# Nanobody design against the PBCV-specific basic adaptor domain-containing protein

Target sequence: MTTLYSMVVHLYKLKSGPKKFKAEFIDDKTKKKVKTVQFGARGYEDYTIHKDPERYRRYKDRHREKENWTRAGRHTAGFWSRWLLWSDPSFSKALKITEDKLGDKIVYKH

Starting nanobody, numbered sequentially along the chain: QVQLQESGGGLVQPGGSLRLSCAASGTTISDNIMGWYRQAPGKERELVASIFVGGSTKYAESVEGRFTISRDNVKNTLYLQMNSLKPEDTAMYYCRDFDTGSWGQGTQVTVSS

Here is the predicted structure of the unmutated complex.
């Protein structure tokens, strides 16, 4: 079945500043940017790169009661960190997981 | 209520193989990060294998190339295939669900000549 997307999310890895990533939500029909989410605090790349299960356990203990990891939370840094940075050490697999949880197409901009 | 039940341990000669199972209830393991720990007498528990949400795996150096973690999402069961077993692999083996923090009760693996 054909899936109709209302948004396309452009994902960028940021070269500088306090956050590692930016997600821009683009209305697929108007092509206008409607929301931006920055996430992944710089200085913690080793946590997310290695994705140690025990570090994940500590991460989940800190965050699970305060964050919405469903599609309704898609405009928060917590949603993106959970699925892109803390689901799977393979970036391509984590991106697919994030896209599935998001329900919108993600285009990774190098 | 999350329950993890290990099975498949036993006595095996060096070079042999065993397959451990961890049947899960009260949680859906395909959505979770799962792992196998072991604890030898007089030692602390150590993580020997993990499997992530997307299916990526990670192994302790001491078992890499010999052990394989996998899961069957239909049966909601985690596996550890252990090949080329050594006496140093003798331990109680535990299943761990990193999302819920739950442990199984363990299954004993003894590698003895």
């Amino acid at each position: 079945m054909t899936t109709l997307y209302s948004m396309v999310v452009h994902l960028y890895k940021l070269k500088s500043g306090p956050k590692k990533f930016k997600a821009e939500f683009i209305d697929d029909k108007t092509k206008k940017k409607v929301k931006t989410v920055q996430f992944g605090a710089r200085g913690y790349e080793d946590y997310t790169i290695h994705k140690d299960p025990e570090r994940y356990r500590r991460y989940k203990d800190r965050h699970r009661e305060k964050e919405n990891w469903t599609r309704a939370g898609r405009h928060t840094a917590g949603f993106w960190s959970r699925w892109l940075l803390w689901s799977d050490p393979s970036f391509s697999k984590a991106l697919k997981i994030t896209e599935d949880k998001l329900g919108d197409k993600i285009v990774y901009k190098h | 209520q999350v329950q993890l039940q290990e099975s498949g341990g036993g006595l095996v000669q060096p070079g042999g193989s065993l397959r451990l199972s961890c049947a899960a209830s009260g949680t859906t393991i395909s959505d979770n990060i799962m792992g196998w720990y072991r604890q030898a007498p007089g030692k602390e528990r150590e993580l020997v294998a993990s499997i992530f949400v997307g299916g990526s795996t990670k192994y302790a150096e001491s078992v890499e190339g010999r052990f394989t973690i996998s899961r069957d999402n239909v049966k909601n069961t985690l596996y550890l295939q252990m090949n080329s077993l050594k006496p140093e692999d003798t331990a109680m083996y535990y299943c761990r669900d990193f999302d819920t923090g739950s442990w199984g009760q363990g299954t004993q693996v003894t590698v003895s000549s």

All structures and binding outcomes here are computed from models of the complex, and none is measured.

## Step 1: S56R/G101Q

Does S56R/G101Q make a better binder, a worse binder, or an equivalent one?

Prediction: A far worse binder. In the starting nanobody, S56 in CDR2 hydrogen-bonds to target D88 and rests against target P89, while G101 in CDR3 only grazes target R57. The variant has no reliable modelled pose. Arginine may be too bulky for the serine's place, but either change could be responsible.

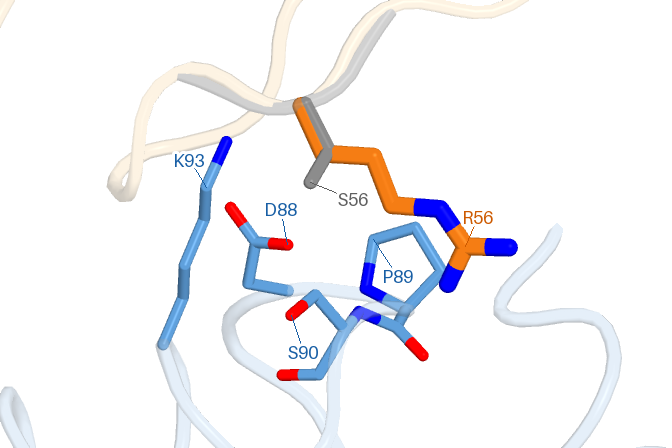
S56R overlaid on the parent pose, with the old side chain gray, the new one orange, and target D88, P89, S90 and K93 blue. Each close-up shows one of several predicted models, with close polar atoms joined by dashes; only those that persist from model to model count as bonds in the text.

## Step 2: G54Q/S56E

In what direction, if any, does G54Q/S56E move binding?

Prediction: Sharply downward. Binder G54 and S56 both make backbone hydrogen bonds to target D88 in the parent, whereas the variant cannot be placed with confidence. Glutamate may repel that aspartate, and glutamine may restrict a turn that glycine allows. The two effects are not separated.

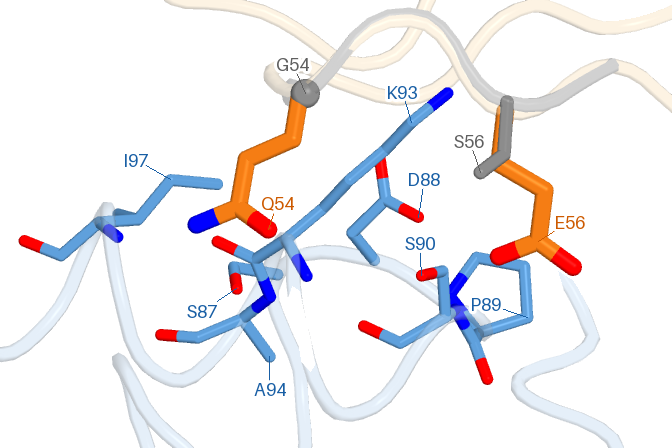
G54Q/S56E overlaid on the parent pose, near target S87, D88, P89 and K93.

## Step 3: F52I/G101A

How does F52I/G101A fare compared with the parent sequence?

Prediction: It fares much worse. Binder F52 in CDR2 lies against target K51, D88 and P89, and binder G101 sits at the edge of the interface. No dependable pose emerges with the pair changed. Branched isoleucine may be a poor substitute for a flat ring, although the alanine could also contribute.

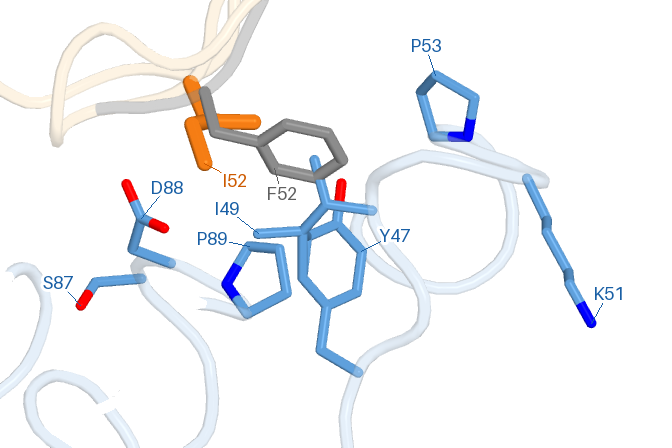
F52I among target residues including K51, P53, D88 and P89.

## Step 4: F52V/G101E

Is the binder improved by F52V/G101E?

Prediction: It appears not; binding worsens greatly. Valine offers less surface than phenylalanine for covering target K51 and P89. Glutamate at binder position 101 could in principle pair with target R57, but the pose is too uncertain to show this or to divide the blame.

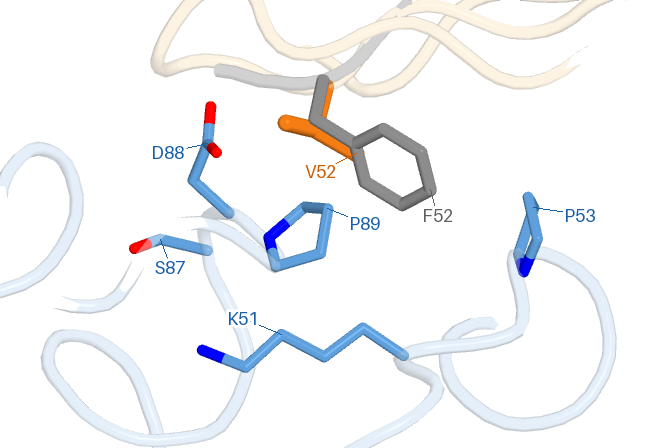
F52V overlaid on the parent pose, beside target K51, P53, D88 and P89.

## Step 5: F52R

Is F52R expected to enhance or reduce affinity?

Prediction: It is expected to reduce it greatly. This single change leaves the nanobody without a convincing pose, showing that position 52 matters in its own right. Although arginine could complement target D88, it also brings positive charge toward target K51. The patch probably prefers a broad, uncharged ring.

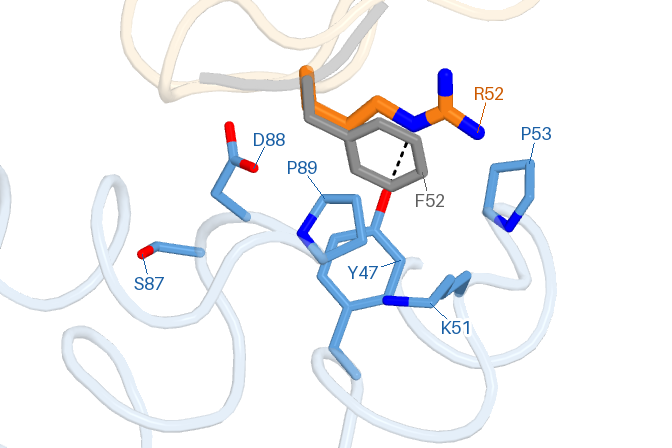
F52R with target Y47, K51, D88 and P89.

## Step 6: F52H/F98V

Is the F52H/F98V binder better, worse, or equivalent?

Prediction: Far worse. Both phenylalanines make contacts in the parent, with F98 in CDR3 covering target P53, E54 and Y56 on a helix. The variant's placement is unreliable. A smaller, more polar histidine and a short valine plausibly weaken two patches at once, in unknown proportions.

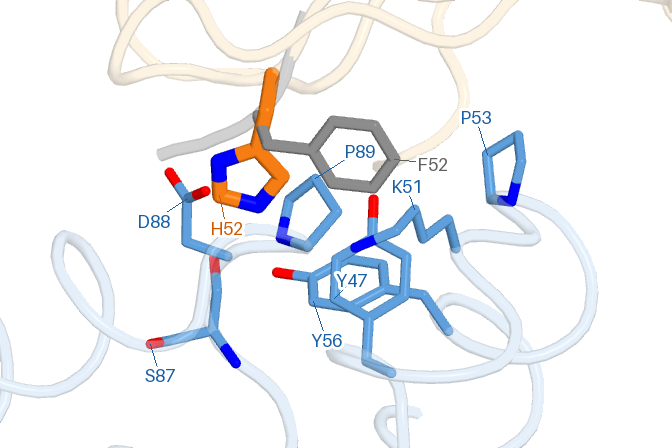
F52H with target K51, P53, Y56, D88 and P89.

## Step 7: G54P/D99E

Which way, if at all, does G54P/D99E shift binding?

Prediction: Steeply downward. Binder D99 in CDR3 normally forms salt bridges with target K60 and R82 and hydrogen bonds with target Y56, R57 and K60. The variant yields no trustworthy pose. Glutamate keeps the charge but may overreach this network, while proline may distort the backbone that meets target D88. Either could explain the loss.

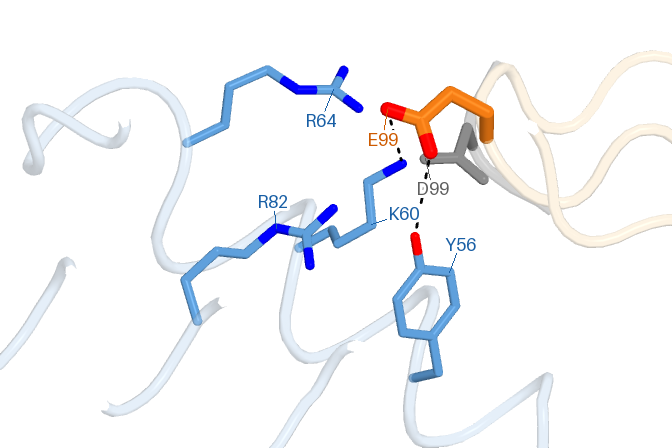
D99E with target Y56, K60, R64 and R82.

## Step 8: G55P

How does G55P fare against the target, relative to the parent sequence?

Prediction: It fares better. This CDR2 position trades a backbone hydrogen bond to target D88 for one to target K93. In CDR1, binder D31 gains a backbone hydrogen bond to target R82 and contact with target W83. Proline may stiffen the loop and adjust how this particular sequence sits. G55P joins the parent sequence.

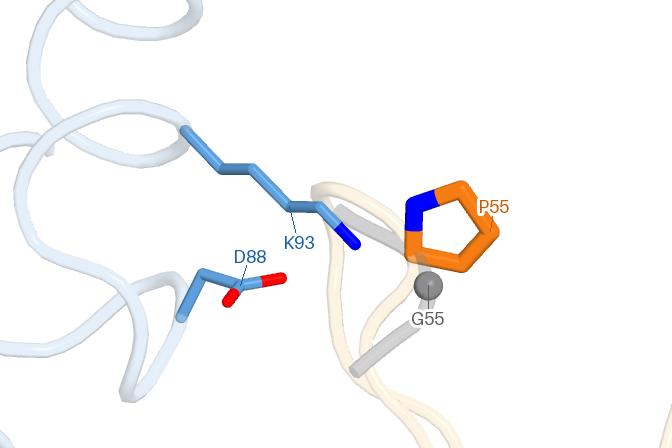
G55P with target D88 and K93.

## Step 9: V53S/S56D

Does V53S/S56D improve the binder?

Prediction: It appears not; binding becomes much worse. Binder V53 in CDR2 touches target S87 and I97 and pairs its backbone with that of S87. No credible pose remains after the changes. Serine gives up nonpolar surface, and aspartate brings a like charge toward target D88, so both are plausible causes.

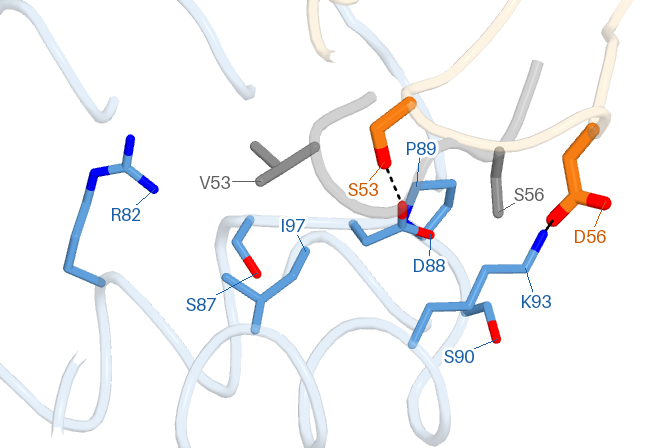
V53S/S56D with target S87, D88, P89 and I97.

## Step 10: N32I

Should N32I be affinity-enhancing or affinity-reducing?

Prediction: It is expected to be reducing. Binder N32 in CDR1 has no consistent target contact, and isoleucine merely brushes target Y56 and K60. Binder F52 and D99 pick up contacts, but hydrogen bonds disappear from binder Y37, P55 and D99 to target E54, K93 and Y56, respectively. The cost seems to be an indirect shift of the interface.

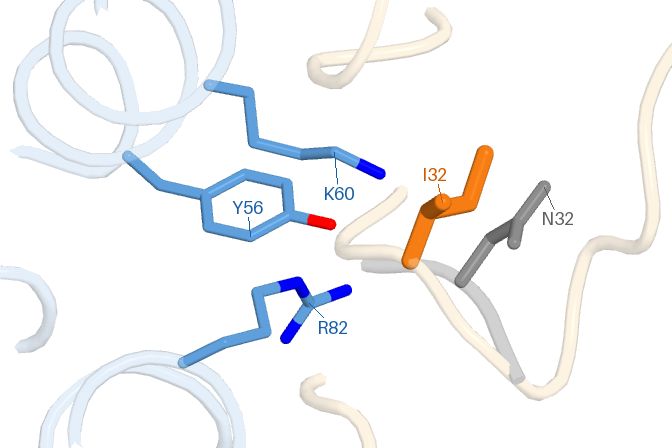
N32I with target Y56, K60 and R82.

## Step 11: P55E/F98L

Does P55E/F98L give a better, worse, or equivalent binder?

Prediction: A worse binder. The backbone hydrogen bond at position 55 moves from target K93 to D88. Leucine keeps contact with target P53 and Y56 but exchanges E54 for R57. Binder D31 also leaves target W83, while binder K58 meets target K51. Losing either the aromatic ring or the rigid proline could account for the decline.

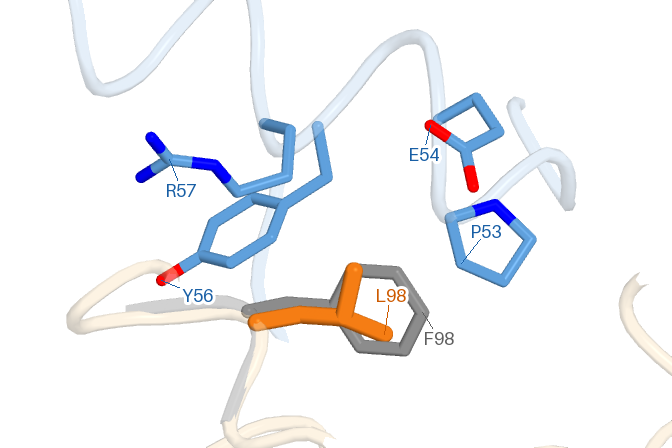
F98L with target P53, E54, Y56 and R57.

## Step 12: D31R/S56N

In what direction, if any, does D31R/S56N take binding?

Prediction: Far downward. In the parent, D31 forms a salt bridge with target K101 and lies by target R82, so reversing its charge may cause repulsion. Asparagine may also upset the serine's hydrogen bonding to target D88. The variant has no reliable pose, and neither explanation is isolated.

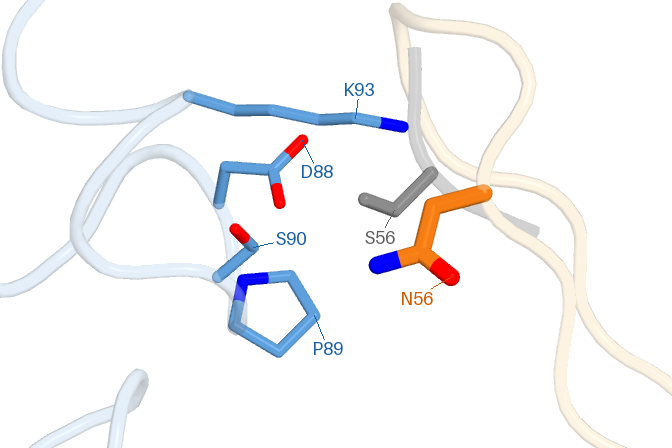
S56N with target D88, P89, S90 and K93.

## Step 13: I33V/V53M

How does I33V/V53M compare with the parent sequence?

Prediction: It fares about equally. Valine in CDR1 retains target Y56 but no longer reaches target Y47. Methionine adds target W83 to the contacts with S87 and I97, though the backbone bond to S87 goes. Binder D31 loses target R82, W83 and K101. Gains and losses may cancel, and the parent sequence stays.

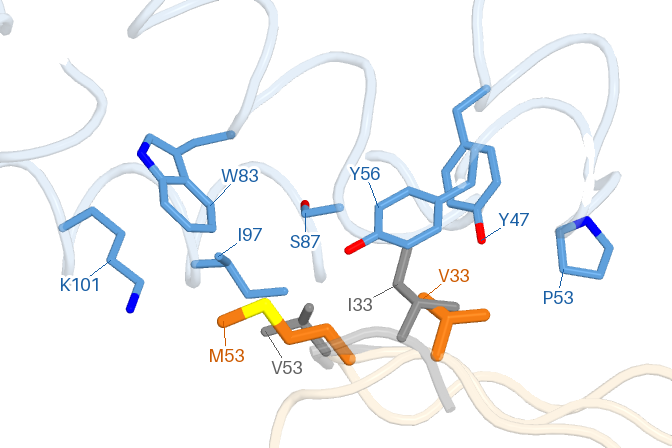
I33V/V53M with target Y47, Y56, W83, S87 and I97.

## Step 14: F98L

Is the binder improved by F98L alone?

Prediction: It appears not; binding worsens. Leucine touches target R57 and makes a backbone hydrogen bond to it, but gives up the ring's contacts with target P53, E54 and Y56. Binder D31 loses target W83, and binder P55 its bond to target K93. Together with step 11, this suggests that leucine cannot replace a flat ring against this helix.

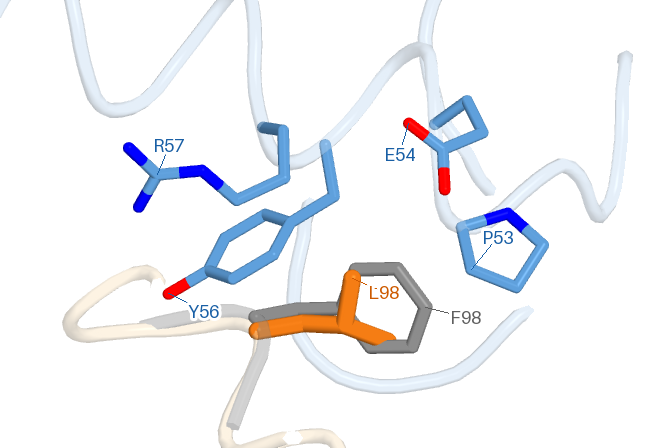
F98L beside target P53, E54, Y56 and R57.

## Step 15: F52W/V53M

Is F52W/V53M expected to raise or lower affinity?

Prediction: It is expected to raise it. Tryptophan keeps target Y47, D88 and P89 and extends over K51, D52, P53 and Y56. Methionine reaches target W83 while preserving the backbone bond to S87, although binder D31 loses target R82 and W83. The larger ring is an attractive explanation, given the neutral result with methionine in step 13, but it is not tested alone. Both changes enter the parent sequence.

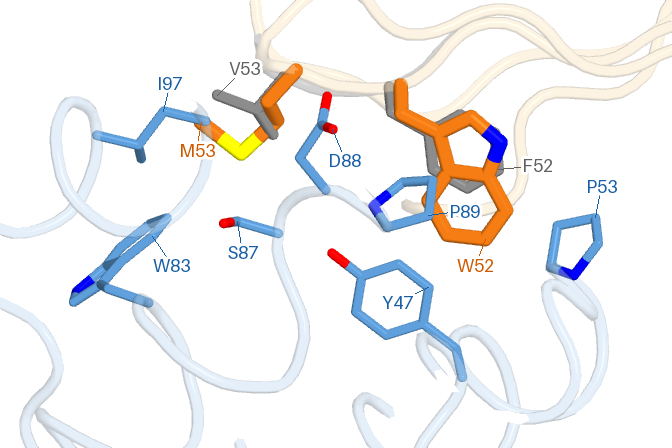
F52W/V53M with target Y47, P53, W83, S87, D88, P89 and I97.

## Step 16: P55G

Does P55G leave the binder better, worse, or equivalent?

Prediction: Equivalent. Restoring glycine returns the backbone hydrogen bond from target K93 to D88, and binder D31 loses its salt bridge with target K101. Proline's earlier advantage seems to fade with W52 and M53 in the loop. The parent sequence retains P55.

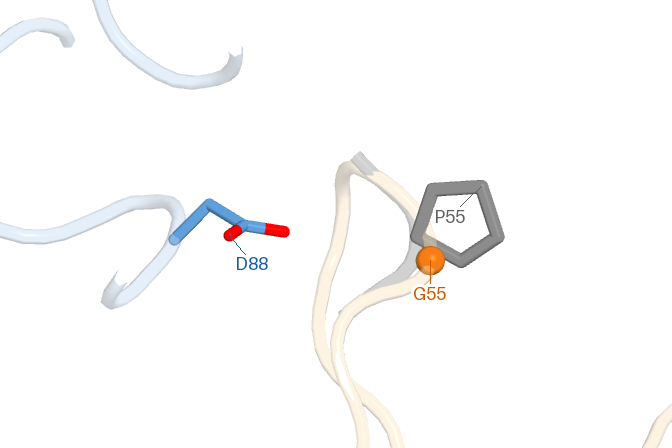
P55G with target D88.

## Step 17: P55G/K58I

Which way, if at all, does P55G/K58I move binding?

Prediction: Upward. Binder K58 in CDR2 lies against target K51 and P89, putting two positive charges close together. Isoleucine keeps both contacts without the charge. Glycine again bonds to target D88, while binder D31 loses target K101 and binder W52 loses target Y47. Since P55G alone is neutral, the gain points to K58I, probably through relief of repulsion. Both changes are carried forward.

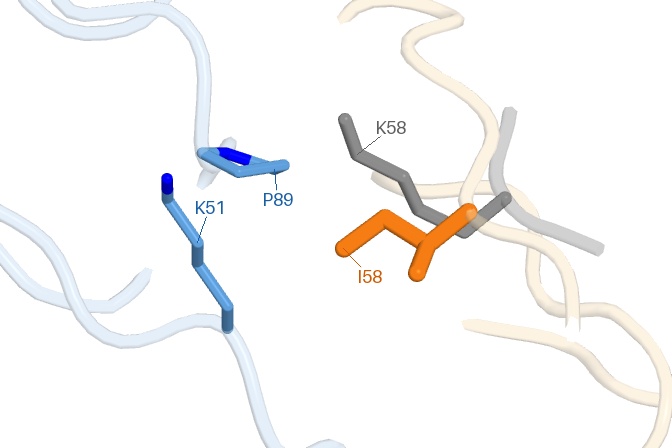
K58I with target K51 and P89.

## Step 18: S50I/T100L

How does S50I/T100L fare next to the parent sequence?

Prediction: It fares far worse. Isoleucine in CDR2 presses on target P53, which serine only skims, and leucine in CDR3 remains marginal near target R57 and R64. Binder D99 gains a salt bridge with target R64, but binder Y37, L47 and W52 lose target E54, P53 and D52, respectively. Added bulk may displace these neighbors, though neither change is isolated.

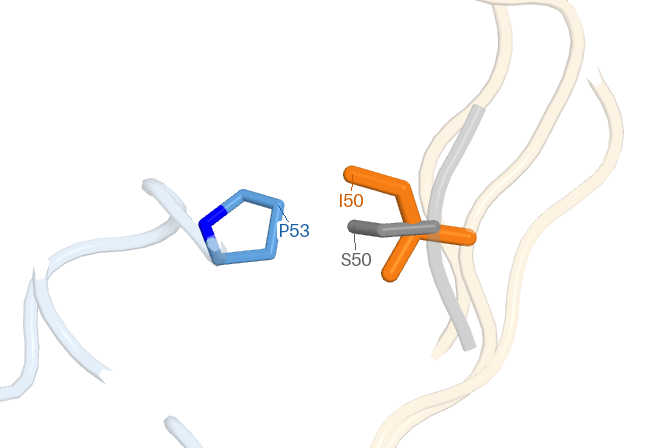
S50I with target P53.

## Step 19: F98R

Does F98R improve the binder?

Prediction: It appears not; binding worsens sharply. The ring covering target P53, E54 and Y56 is gone, and the complex cannot be modelled with confidence. Arginine might have paired with target E54, but lost aromatic packing and the nearby positive charge of target R57 probably outweigh that.

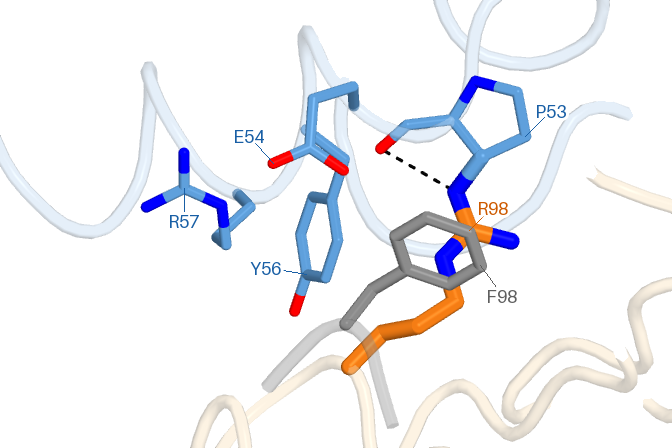
F98R with target P53, E54, Y56 and R57.

## The resulting design: F52W/V53M/K58I

The best design comes from step 17, with position 55 back at its original glycine. It has a confidently modelled interface and is predicted to bind far better than the starting nanobody.

Final sequence: QVQLQESGGGLVQPGGSLRLSCAASGTTISDNIMGWYRQAPGKERELVASIWMGGSTIYAESVEGRFTISRDNVKNTLYLQMNSLKPEDTAMYYCRDFDTGSWGQGTQVTVSS

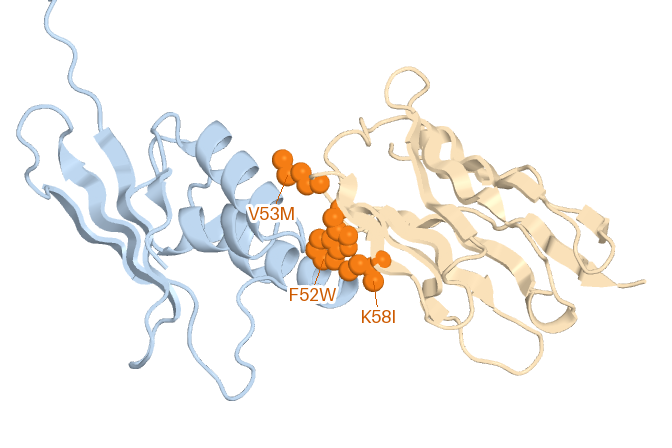
The whole final complex, with the target pale blue, the binder pale orange, and the F52W/V53M/K58I side chains as orange spheres.

## What this target wants from a binder

In CDR2, the predictions favor a large aromatic at 52 spanning target K51 to P89, paired with methionine at 53 against target W83 and I97. They also favor an uncharged, nonpolar residue at 58 beside target K51. Binder G54 and S56 hold target D88 and seem best retained, although they are only changed in pairs of substitutions. Position 55 accepts glycine or proline.

In CDR3, the models prefer phenylalanine at 98 against the target helix and retain aspartate at 99 for target Y56 and K60. Binder I33, Y37, L47 and R96 support these through target P53, E54 and Y56.

The predictions argue against smaller or charged replacements at binder positions 52 and 98, isoleucine at 32, and added bulk at 50 and 100 together. They also suggest keeping like charges away from target K51 and D88.